Target, a type I site-specific deoxyribonuclease from Leptotrichia hongkongensis (possibly a single domain): MFTQLNERDVETYIDNELKNLKWNDNPQDMNECNVYKQRVKTTKQKNKLKGKKPDYVLYKEKTDEPLAVIEAKRPFENLEKAQSQAMNYAEKINAPIVFVTDGIYTKTHHMKKQKPLYLNGEEVDELLSHSTLLNFLNDNIYNTQDKRVITSRQ

Starting binder, a nanobody numbered sequentially along its chain: QVQLQESGGGLVQAGGSLRLSCAASGSVFKIRLMGWYRQAPGKQRELVAAIFPGNVPLYANSVKGRFTISRDNAANTVYLQMNSLKPEDTAVYYCNVIILGPSRELAEYWGQGTQVTVSS

Predicted complex (target, then binder):
Amino acid sequence: MFTQLNERDVETYIDNELKNLKWNDNPQDMNECNVYKQRVKTTKQKNKLKGKKPDYVLYKEKTDEPLAVIEAKRPFENLEKAQSQAMNYAEKINAPIVFVTDGIYTKTHHMKKQKPLYLNGEEVDELLSHSTLLNFLNDNIYNTQDKRVITSRQ
Amino acid sequence: QVQLQESGGGLVQAGGSLRLSCAASGSVFKIRLMGWYRQAPGKQRELVAAIFPGNVPLYANSVKGRFTISRDNAANTVYLQMNSLKPEDTAVYYCNVIILGPSRELAEYWGQGTQVTVSS
Repeated sequence: MFTQLNERDVETYIDNELKNLKWNDNPQDMNECNVYKQRVKTTKQKNKLKGKKPDYVLYKEKTDEPLAVIEAKRPFENLEKAQSQAMNYAEKINAPIVFVTDGIYTKTHHMKKQKPLYLNGEEVDELLSHSTLLNFLNDNIYNTQDKRVITSRQ
Repeated sequence: QVQLQESGGGLVQAGGSLRLSCAASGSVFKIRLMGWYRQAPGKQRELVAAIFPGNVPLYANSVKGRFTISRDNAANTVYLQMNSLKPEDTAVYYCNVIILGPSRELAEYWGQGTQVTVSS
């Protein structure tokens, strides 16, 4: 019964996983930092959010271009509300990918395709590196095949 | 139809060490979260340590620096190395795991508990 875990514990998991995936979350590294926590990079993006603060925004290296929004939730909470909230943020700042995670399960959503990310026919259930996200956005490899949609079966 | 087997408890003098193990068997697909709880007589069960996917550990403040959690994914086993044990660490220790099934369903499993007793 991991009900004593809270959202900050999940954020600790996210922080460490992003480092393992080689994202740069060091705010002192102004040119290379591409992980923004509880904030966005530009004033235009901040104005579009009207004071709302995504848990995380991931940026394309050395640009102001958002790649993804991440929202954290406590384990065992319904992720649907968090996903809707993250999709709202992503729409406002034109971030193409959404992640929602409780440290146990990670849901993905491609804002343009309106479906999860798939790799090798399997739904992606983890956070992704900068290079892997770019491959998905450039429609490289298996991320354009949804086997469940293609077969039209249950 | 997942079973947890705990081992490694016992009696030890203060300052000593014990290593707890918990092996999961059965219809195990993906183990996502593993950890240890403890319950002393007359107290509520409390989280001791947990380990997230990607081997990210989390510890209760009372055990930080003394306990180390680790996992062996090939053996579906979680370990708790308990060093510098104190009498207040005396409790029944329970293994807890969260498993993600092939249809993406989550299931929680508990061990039966193993007694740890630290004498002064």

The site on the target combines the N-terminal tail (Met1 to Leu5), a helical face from Arg8 to Asn20, the segment from Gly103 to Thr106, and an acidic loop carrying Glu122, Glu123 and Asp125. At the start, the binder's CDR2 lies against the helix, while CDR1 and CDR3 reach target Ile104, Tyr105 and the acidic loop. The tail rests on framework and CDR residues, including binder Tyr37 and Leu47. All structures and binding effects here are predictions from scoring modelled interfaces, not measurements.

## Round 1: Val56Pro

Val56Pro, in CDR2, lowers predicted affinity. Valine packs against target Tyr13 and Asn16, whereas proline reaches only Asn16. Binder Gly54 and Asn55 pick up contacts on the helix, but binder Leu47 and Ala50 lose target Phe2. Proline's constrained backbone may seat the loop less well. The starting sequence remains the working design.

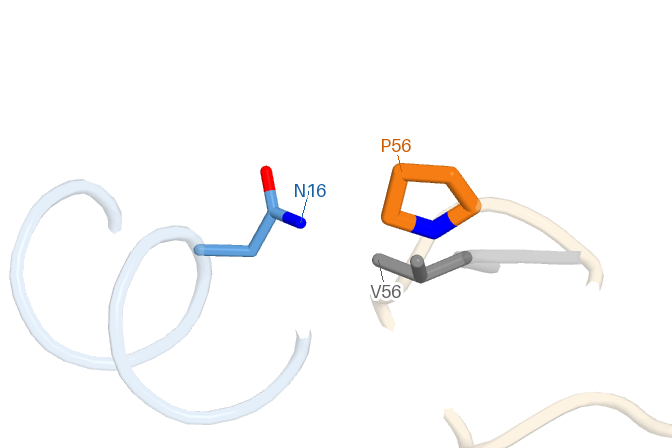
Val56Pro near target Asn16, with the old binder laid onto the new pose, the old side chain gray, the new one orange and target residues blue. In every panel, a dashed line is a polar contact in that particular model; the text goes by what most predictions agree on, which may be fewer bonds.

## Round 2: Phe52Gln

Phe52Gln, also in CDR2, is predicted to be deleterious. The phenyl ring packs against target Tyr13 and Gly103, and the glutamine variant cannot be placed with confidence. A polar amide is probably a poor replacement for a nonpolar surface here.

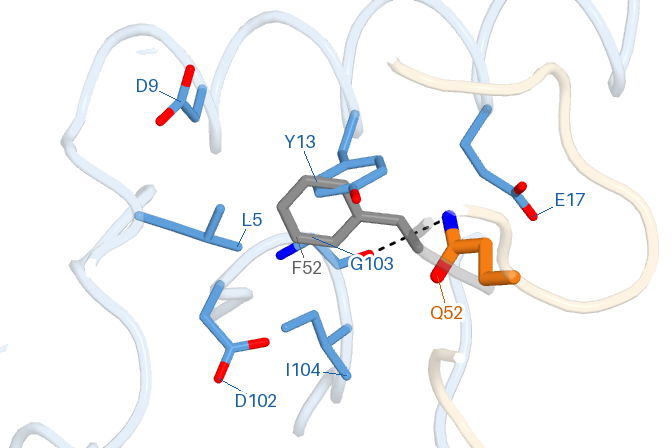
Phe52Gln with target Leu5, Tyr13, Gly103 and Ile104.

## Round 3: Gly54Lys

With Gly54Lys in CDR2, predicted affinity falls. Glycine only grazes target Glu17 and Asn20, while lysine forms a salt bridge with target Glu126. However, binder Tyr37 loses its hydrogen bonds to the tail's backbone, and binder Leu47 loses target Phe2. The new charge pair apparently does not make up for these losses.

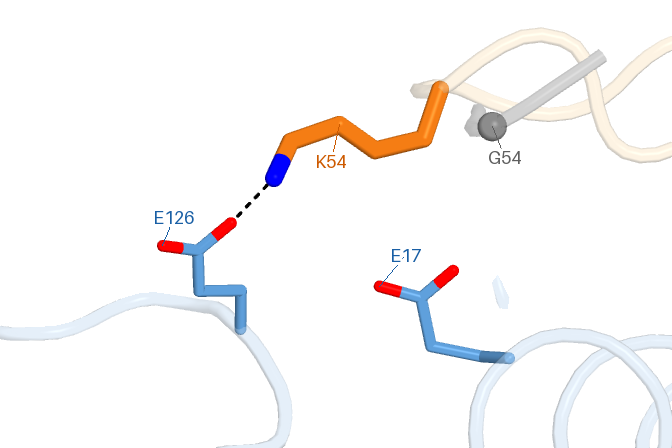
Gly54Lys with target Glu17 and Glu126.

## Round 4: Leu33Thr

Leu33Thr, in CDR1, is inferior by the score. Leucine packs against two hydrophobic target residues, Phe2 and Ile104. With threonine no reliable pose emerges, plausibly because a shorter, more polar side chain covers this patch poorly.

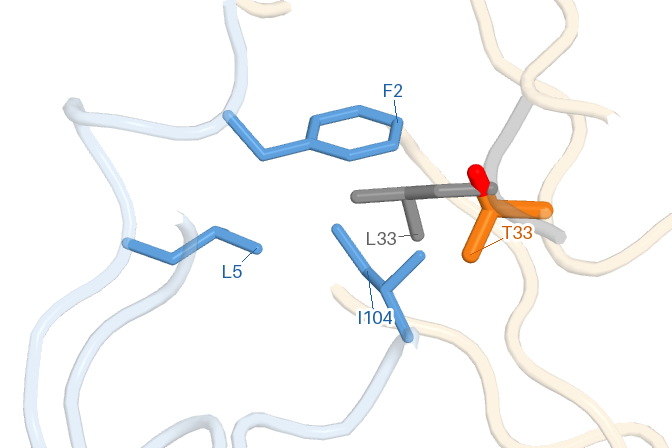
Leu33Thr with target Phe2, Leu5 and Ile104.

## Round 5: Gly35His and Ile98Lys

When Gly35His in CDR1 is combined with Ile98Lys in CDR3, predicted affinity decreases sharply. Gly35 lies at the edge of contact with target Phe2, and Ile98 packs against target Phe2 and Phe76. The variant's placement is uncertain. Histidine could crowd the space and lysine could bring charge into an aromatic patch, but the effects cannot be separated.

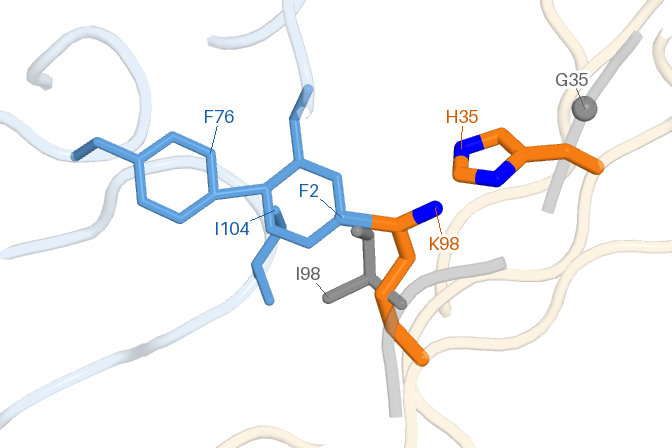
Ile98Lys and Gly35His with target Phe2, Phe76 and Ile104.

## Round 6: Phe52Leu and Arg104Gly

Phe52Leu in CDR2 and Arg104Gly in CDR3 are together predicted to be deleterious. Leucine keeps the ring's contacts with target Tyr13 and Gly103. Binder Arg104 packs against and hydrogen-bonds to target Tyr105 and forms a salt bridge with target Glu123, none of which glycine retains. The pose shifts, and binder Tyr37 leaves target Met1. Losing arginine is the likelier cause, though this round does not isolate it.

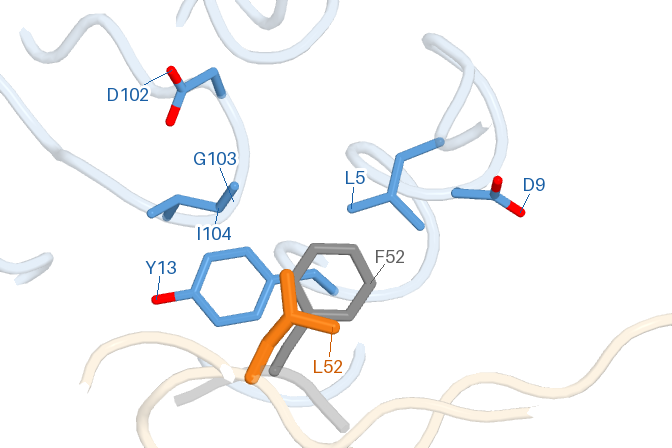
Phe52Leu with target Leu5, Tyr13, Gly103 and Ile104.

## Round 7: Leu33Val and Leu100Ile

Predicted affinity decreases when Leu33Val in CDR1 accompanies Leu100Ile in CDR3. Isoleucine preserves the packing on target Tyr105. Valine keeps target Ile104 but no longer reaches target Phe2, which binder Tyr37 and Leu47 also lose. Like round 4, this suggests that short side chains underfill position 33, although Leu100Ile may contribute.

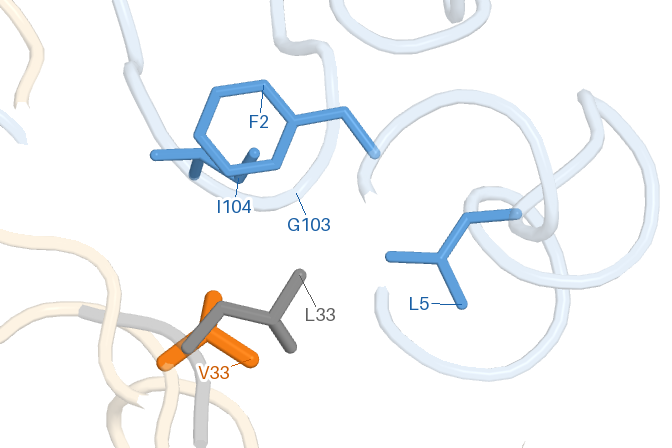
Leu33Val with target Phe2, Leu5 and Ile104.

## Round 8: Leu33Phe

Leu33Phe, in CDR1, is predicted to be neutral. The ring keeps target Ile104 and exchanges target Phe2 for Leu5. As the pose shifts, binder Tyr37 moves from target Met1 toward Thr3 and Gln4. The position thus appears to have room for an aromatic ring, but the starting sequence is still the working design.

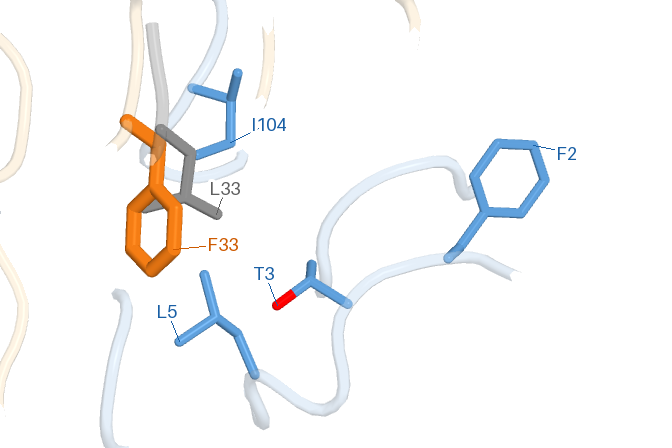
Leu33Phe with target Phe2, Thr3, Leu5 and Ile104.

## Round 9: Arg104Tyr

Under Arg104Tyr, in CDR3, predicted affinity falls. Tyrosine only brushes target Tyr105, giving up arginine's hydrogen bond and packing there along with its salt bridge to target Glu123. With round 6, this suggests that a long, positively charged side chain suits the acidic loop.

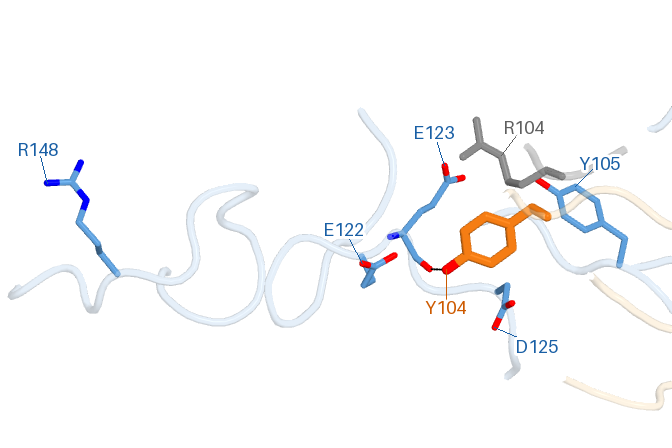
Arg104Tyr with target Tyr105, Glu122, Glu123 and Asp125.

## Round 10: Asn55Gly

Asn55Gly, in CDR2, is inferior by the score. Neither residue holds a persistent contact with the target, so the contacts do not explain the result. Added loop flexibility is one possibility.

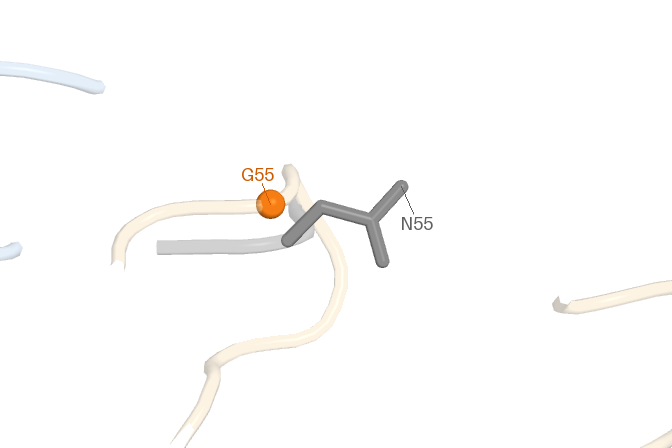
Asn55Gly, with no target residue near enough to be drawn.

## Round 11: Phe52Tyr and Val97Thr

Phe52Tyr in CDR2, paired with Val97Thr in CDR3, is predicted to be strongly deleterious. Phe52 sits against target Tyr13 and Gly103, whereas Val97 hardly meets target Phe2. The variant has no dependable pose. Each substitution introduces a hydroxyl, which could disturb the interface or the binder's own packing, and either may be responsible.

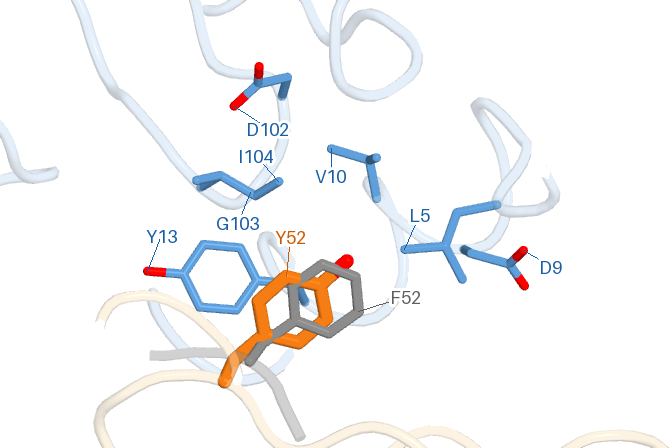
Phe52Tyr with target Leu5, Asp9, Tyr13 and Gly103.

## Round 12: Val56Thr

With Val56Thr in CDR2, predicted affinity rises. Threonine keeps valine's packing on target Tyr13 and Asn16 and adds target Thr12. It has the same β-branched shape, meaning that it forks at the first side-chain carbon, and its hydroxyl probably suits this partly polar helical face. Thr56 enters the working design.

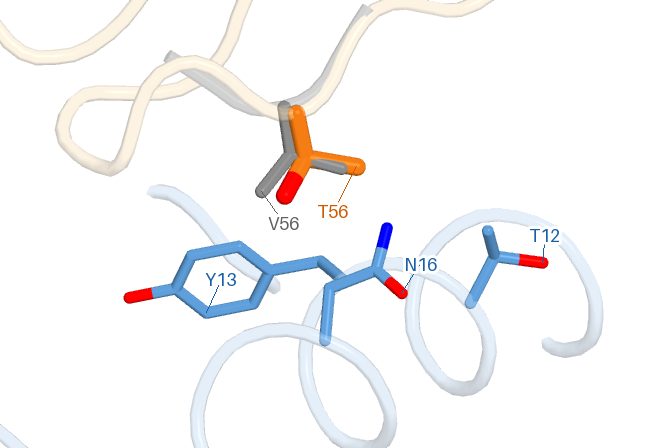
Val56Thr with target Thr12, Tyr13 and Asn16.

## Round 13: Phe52Leu

Phe52Leu, made in CDR2 of the Thr56 design, is predicted to be beneficial. Leucine keeps target Tyr13 and trades target Gly103 for Leu5. Binder Pro53 now packs on target Tyr13, and binder Arg104 gains a salt bridge with target Asp125. These gains seem to outweigh the loss of binder Tyr37's hydrogen bonds to the tail and binder Leu33's contact with target Phe2.

The result points to Arg104Gly as the liability in round 6, although position 56 also differs between the two rounds. The working design now carries Leu52 and Thr56.

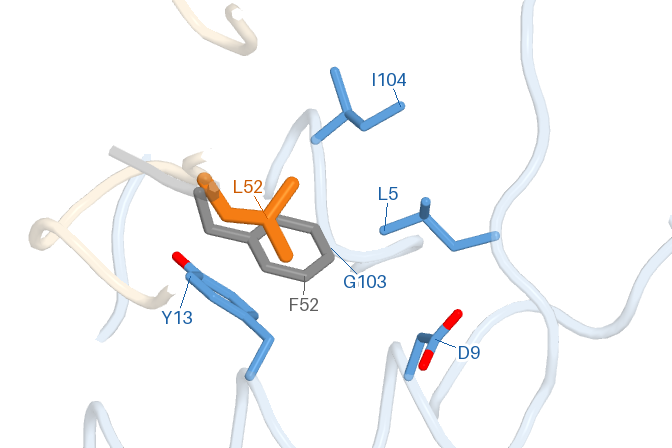
Phe52Leu with target Leu5, Tyr13, Gly103 and Ile104.

## Round 14: Leu52Thr

Leu52Thr, in CDR2, brings a large fall in predicted affinity. Leucine spans target Leu5 and Tyr13, while the threonine variant yields no trustworthy placement. As with glutamine, polarity may be unwelcome here, and threonine is also shorter and β-branched.

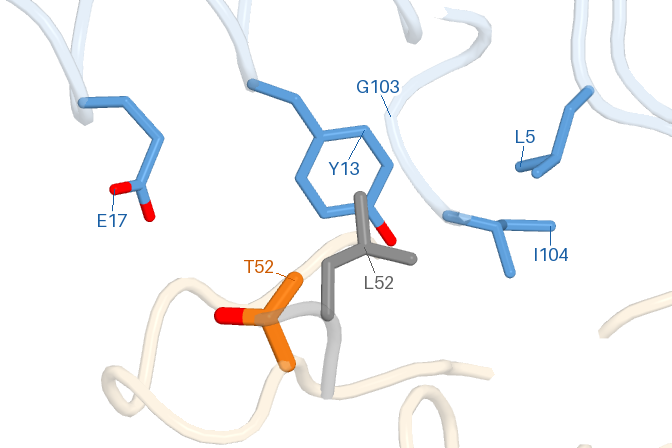
Leu52Thr with target Leu5, Tyr13, Gly103 and Ile104.

## Round 15: Leu52Ile

Leu52Ile, in CDR2, is far inferior by the score. Isoleucine still packs against target Leu5 and Tyr13, and binder Pro53 gains target Ile104. Binder Thr56, however, loses the hydrogen bond to target Asn16 that it makes in the working design. These small differences hardly account for so large a drop. Since threonine also fares badly, β-branching at position 52 may distort the loop.

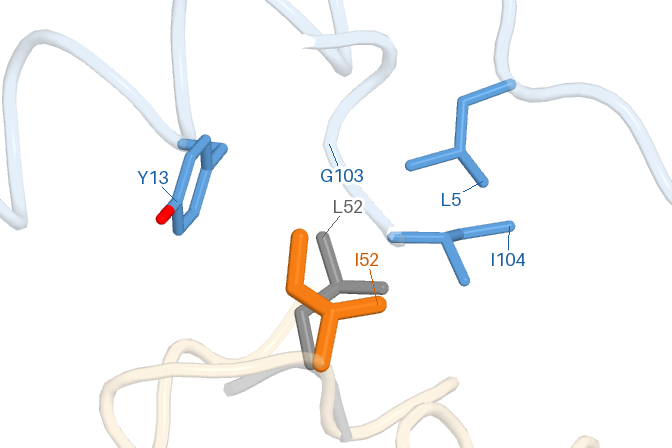
Leu52Ile with target Leu5, Tyr13, Gly103 and Ile104.

## Round 16: Leu33Tyr and Thr56Ile

When Leu33Tyr in CDR1 is combined with Thr56Ile in CDR2, predicted affinity increases. Tyrosine keeps leucine's packing on target Ile104 and adds target Thr3. Isoleucine gives up the hydrogen bond to target Asn16 but still packs against it and Tyr13, and extends to target Glu17. The backbone of binder Gly54 gains a hydrogen bond to target Asn20, and binder Pro53 reaches target Ile104, while binder Leu58 loses target Leu5.

Broader packing is a plausible explanation, but neither substitution can be credited alone. Both join Leu52 in the working design.

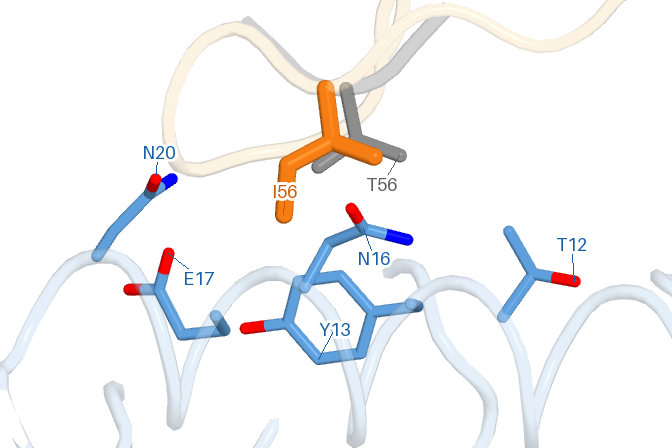
Thr56Ile with target Thr12, Tyr13, Asn16, Glu17 and Asn20.

## Round 17: Phe29Leu and Leu58Asp

Predicted affinity falls steeply with Phe29Leu in CDR1 and Leu58Asp in CDR2. Phe29 makes only glancing contact with target Glu122, while Leu58 packs against target Asp9 and Thr12. The variant cannot be positioned reliably. Aspartate would replace that packing with a negative charge beside target Asp9, a likely repulsion, though Phe29Leu could also unsettle CDR1.

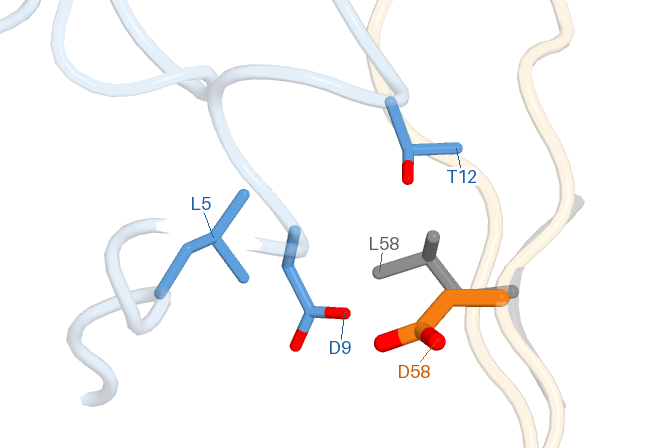
Leu58Asp with target Leu5, Asp9 and Thr12, the variant laid onto the earlier design's pose.

## Round 18: Ile56Leu

Ile56Leu, in CDR2, is predicted to be strongly deleterious. Leucine keeps target Tyr13 and Asn16 but contacts target Thr12 in place of Glu17. Binder Gly54 loses its hydrogen bond to target Asn20, and binder Leu58 loses target Thr12. Valine, threonine and isoleucine are all β-branched, unlike leucine and proline, so that shape may help seat CDR2 on the helix. Ile56 stays.

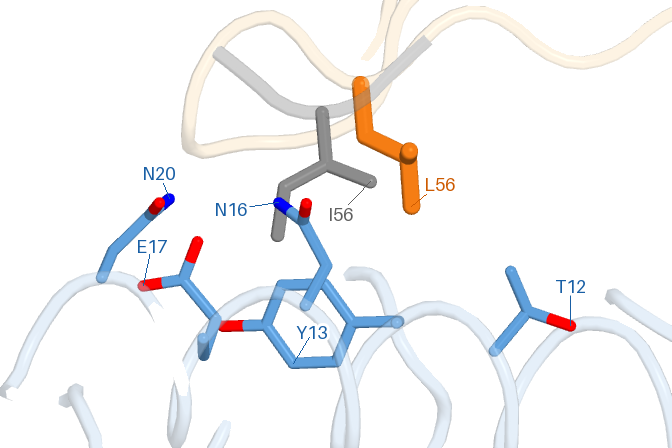
Ile56Leu with target Thr12, Tyr13, Asn16, Glu17 and Asn20.

## The resulting design

The best design overall comes from round 16: QVQLQESGGGLVQAGGSLRLSCAASGSVFKIRYMGWYRQAPGKQRELVAAILPGNIPLYANSVKGRFTISRDNAANTVYLQMNSLKPEDTAVYYCNVIILGPSRELAEYWGQGTQVTVSS

It differs from the start by Leu33Tyr, Phe52Leu and Val56Ile, is far superior by the score, and has a confidently predicted interface. The target's tail is now held by binder Tyr33, Asn96, Ile98, Glu108 and Trp110, and no longer by Tyr37 and Leu47. Binder Lys64 lies near target Arg8, a possible repulsion that remains untested.

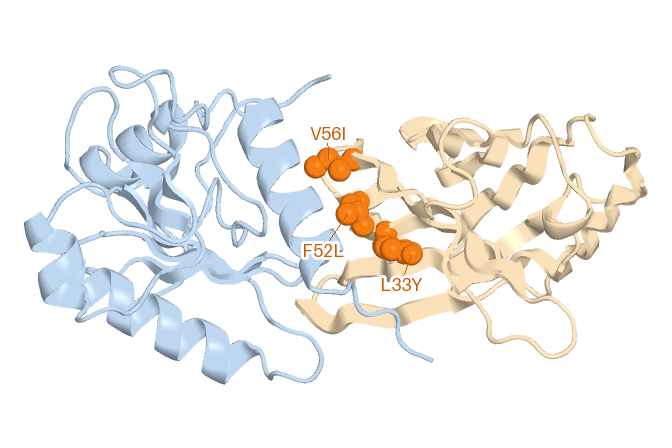
The final complex, with the target pale blue, the binder pale orange and the side chains that differ from the start as orange spheres.

## What the predictions favor

On the target's helix, the predictions favor a closely fitted CDR2. Binder position 52 prefers leucine against target Leu5 and Tyr13, and disfavors polar or β-branched residues. Position 56 prefers a β-branched residue against target Tyr13 and Asn16, with isoleucine in the best design. Exchanging leucine and isoleucine at either position is predicted to be costly. Gly54, Asn55 and Leu58 are best retained, and an acid beside target Asp9 is suspect.

Around the target's tail and Ile104, the predictions favor a large hydrophobic or aromatic residue at binder position 33 over a short one. Keeping Gly35 small and Ile98 nonpolar also looks prudent, although they are only tested together.

At the target's acidic loop, they favor arginine at binder position 104. It joins the untested binder Lys30 and Arg32 in pairing with target Asp125, while binder Leu100 covers target Tyr105. Positive charge is not favored everywhere, as Gly54Lys shows: a new salt bridge can come with lower predicted affinity when established contacts are lost.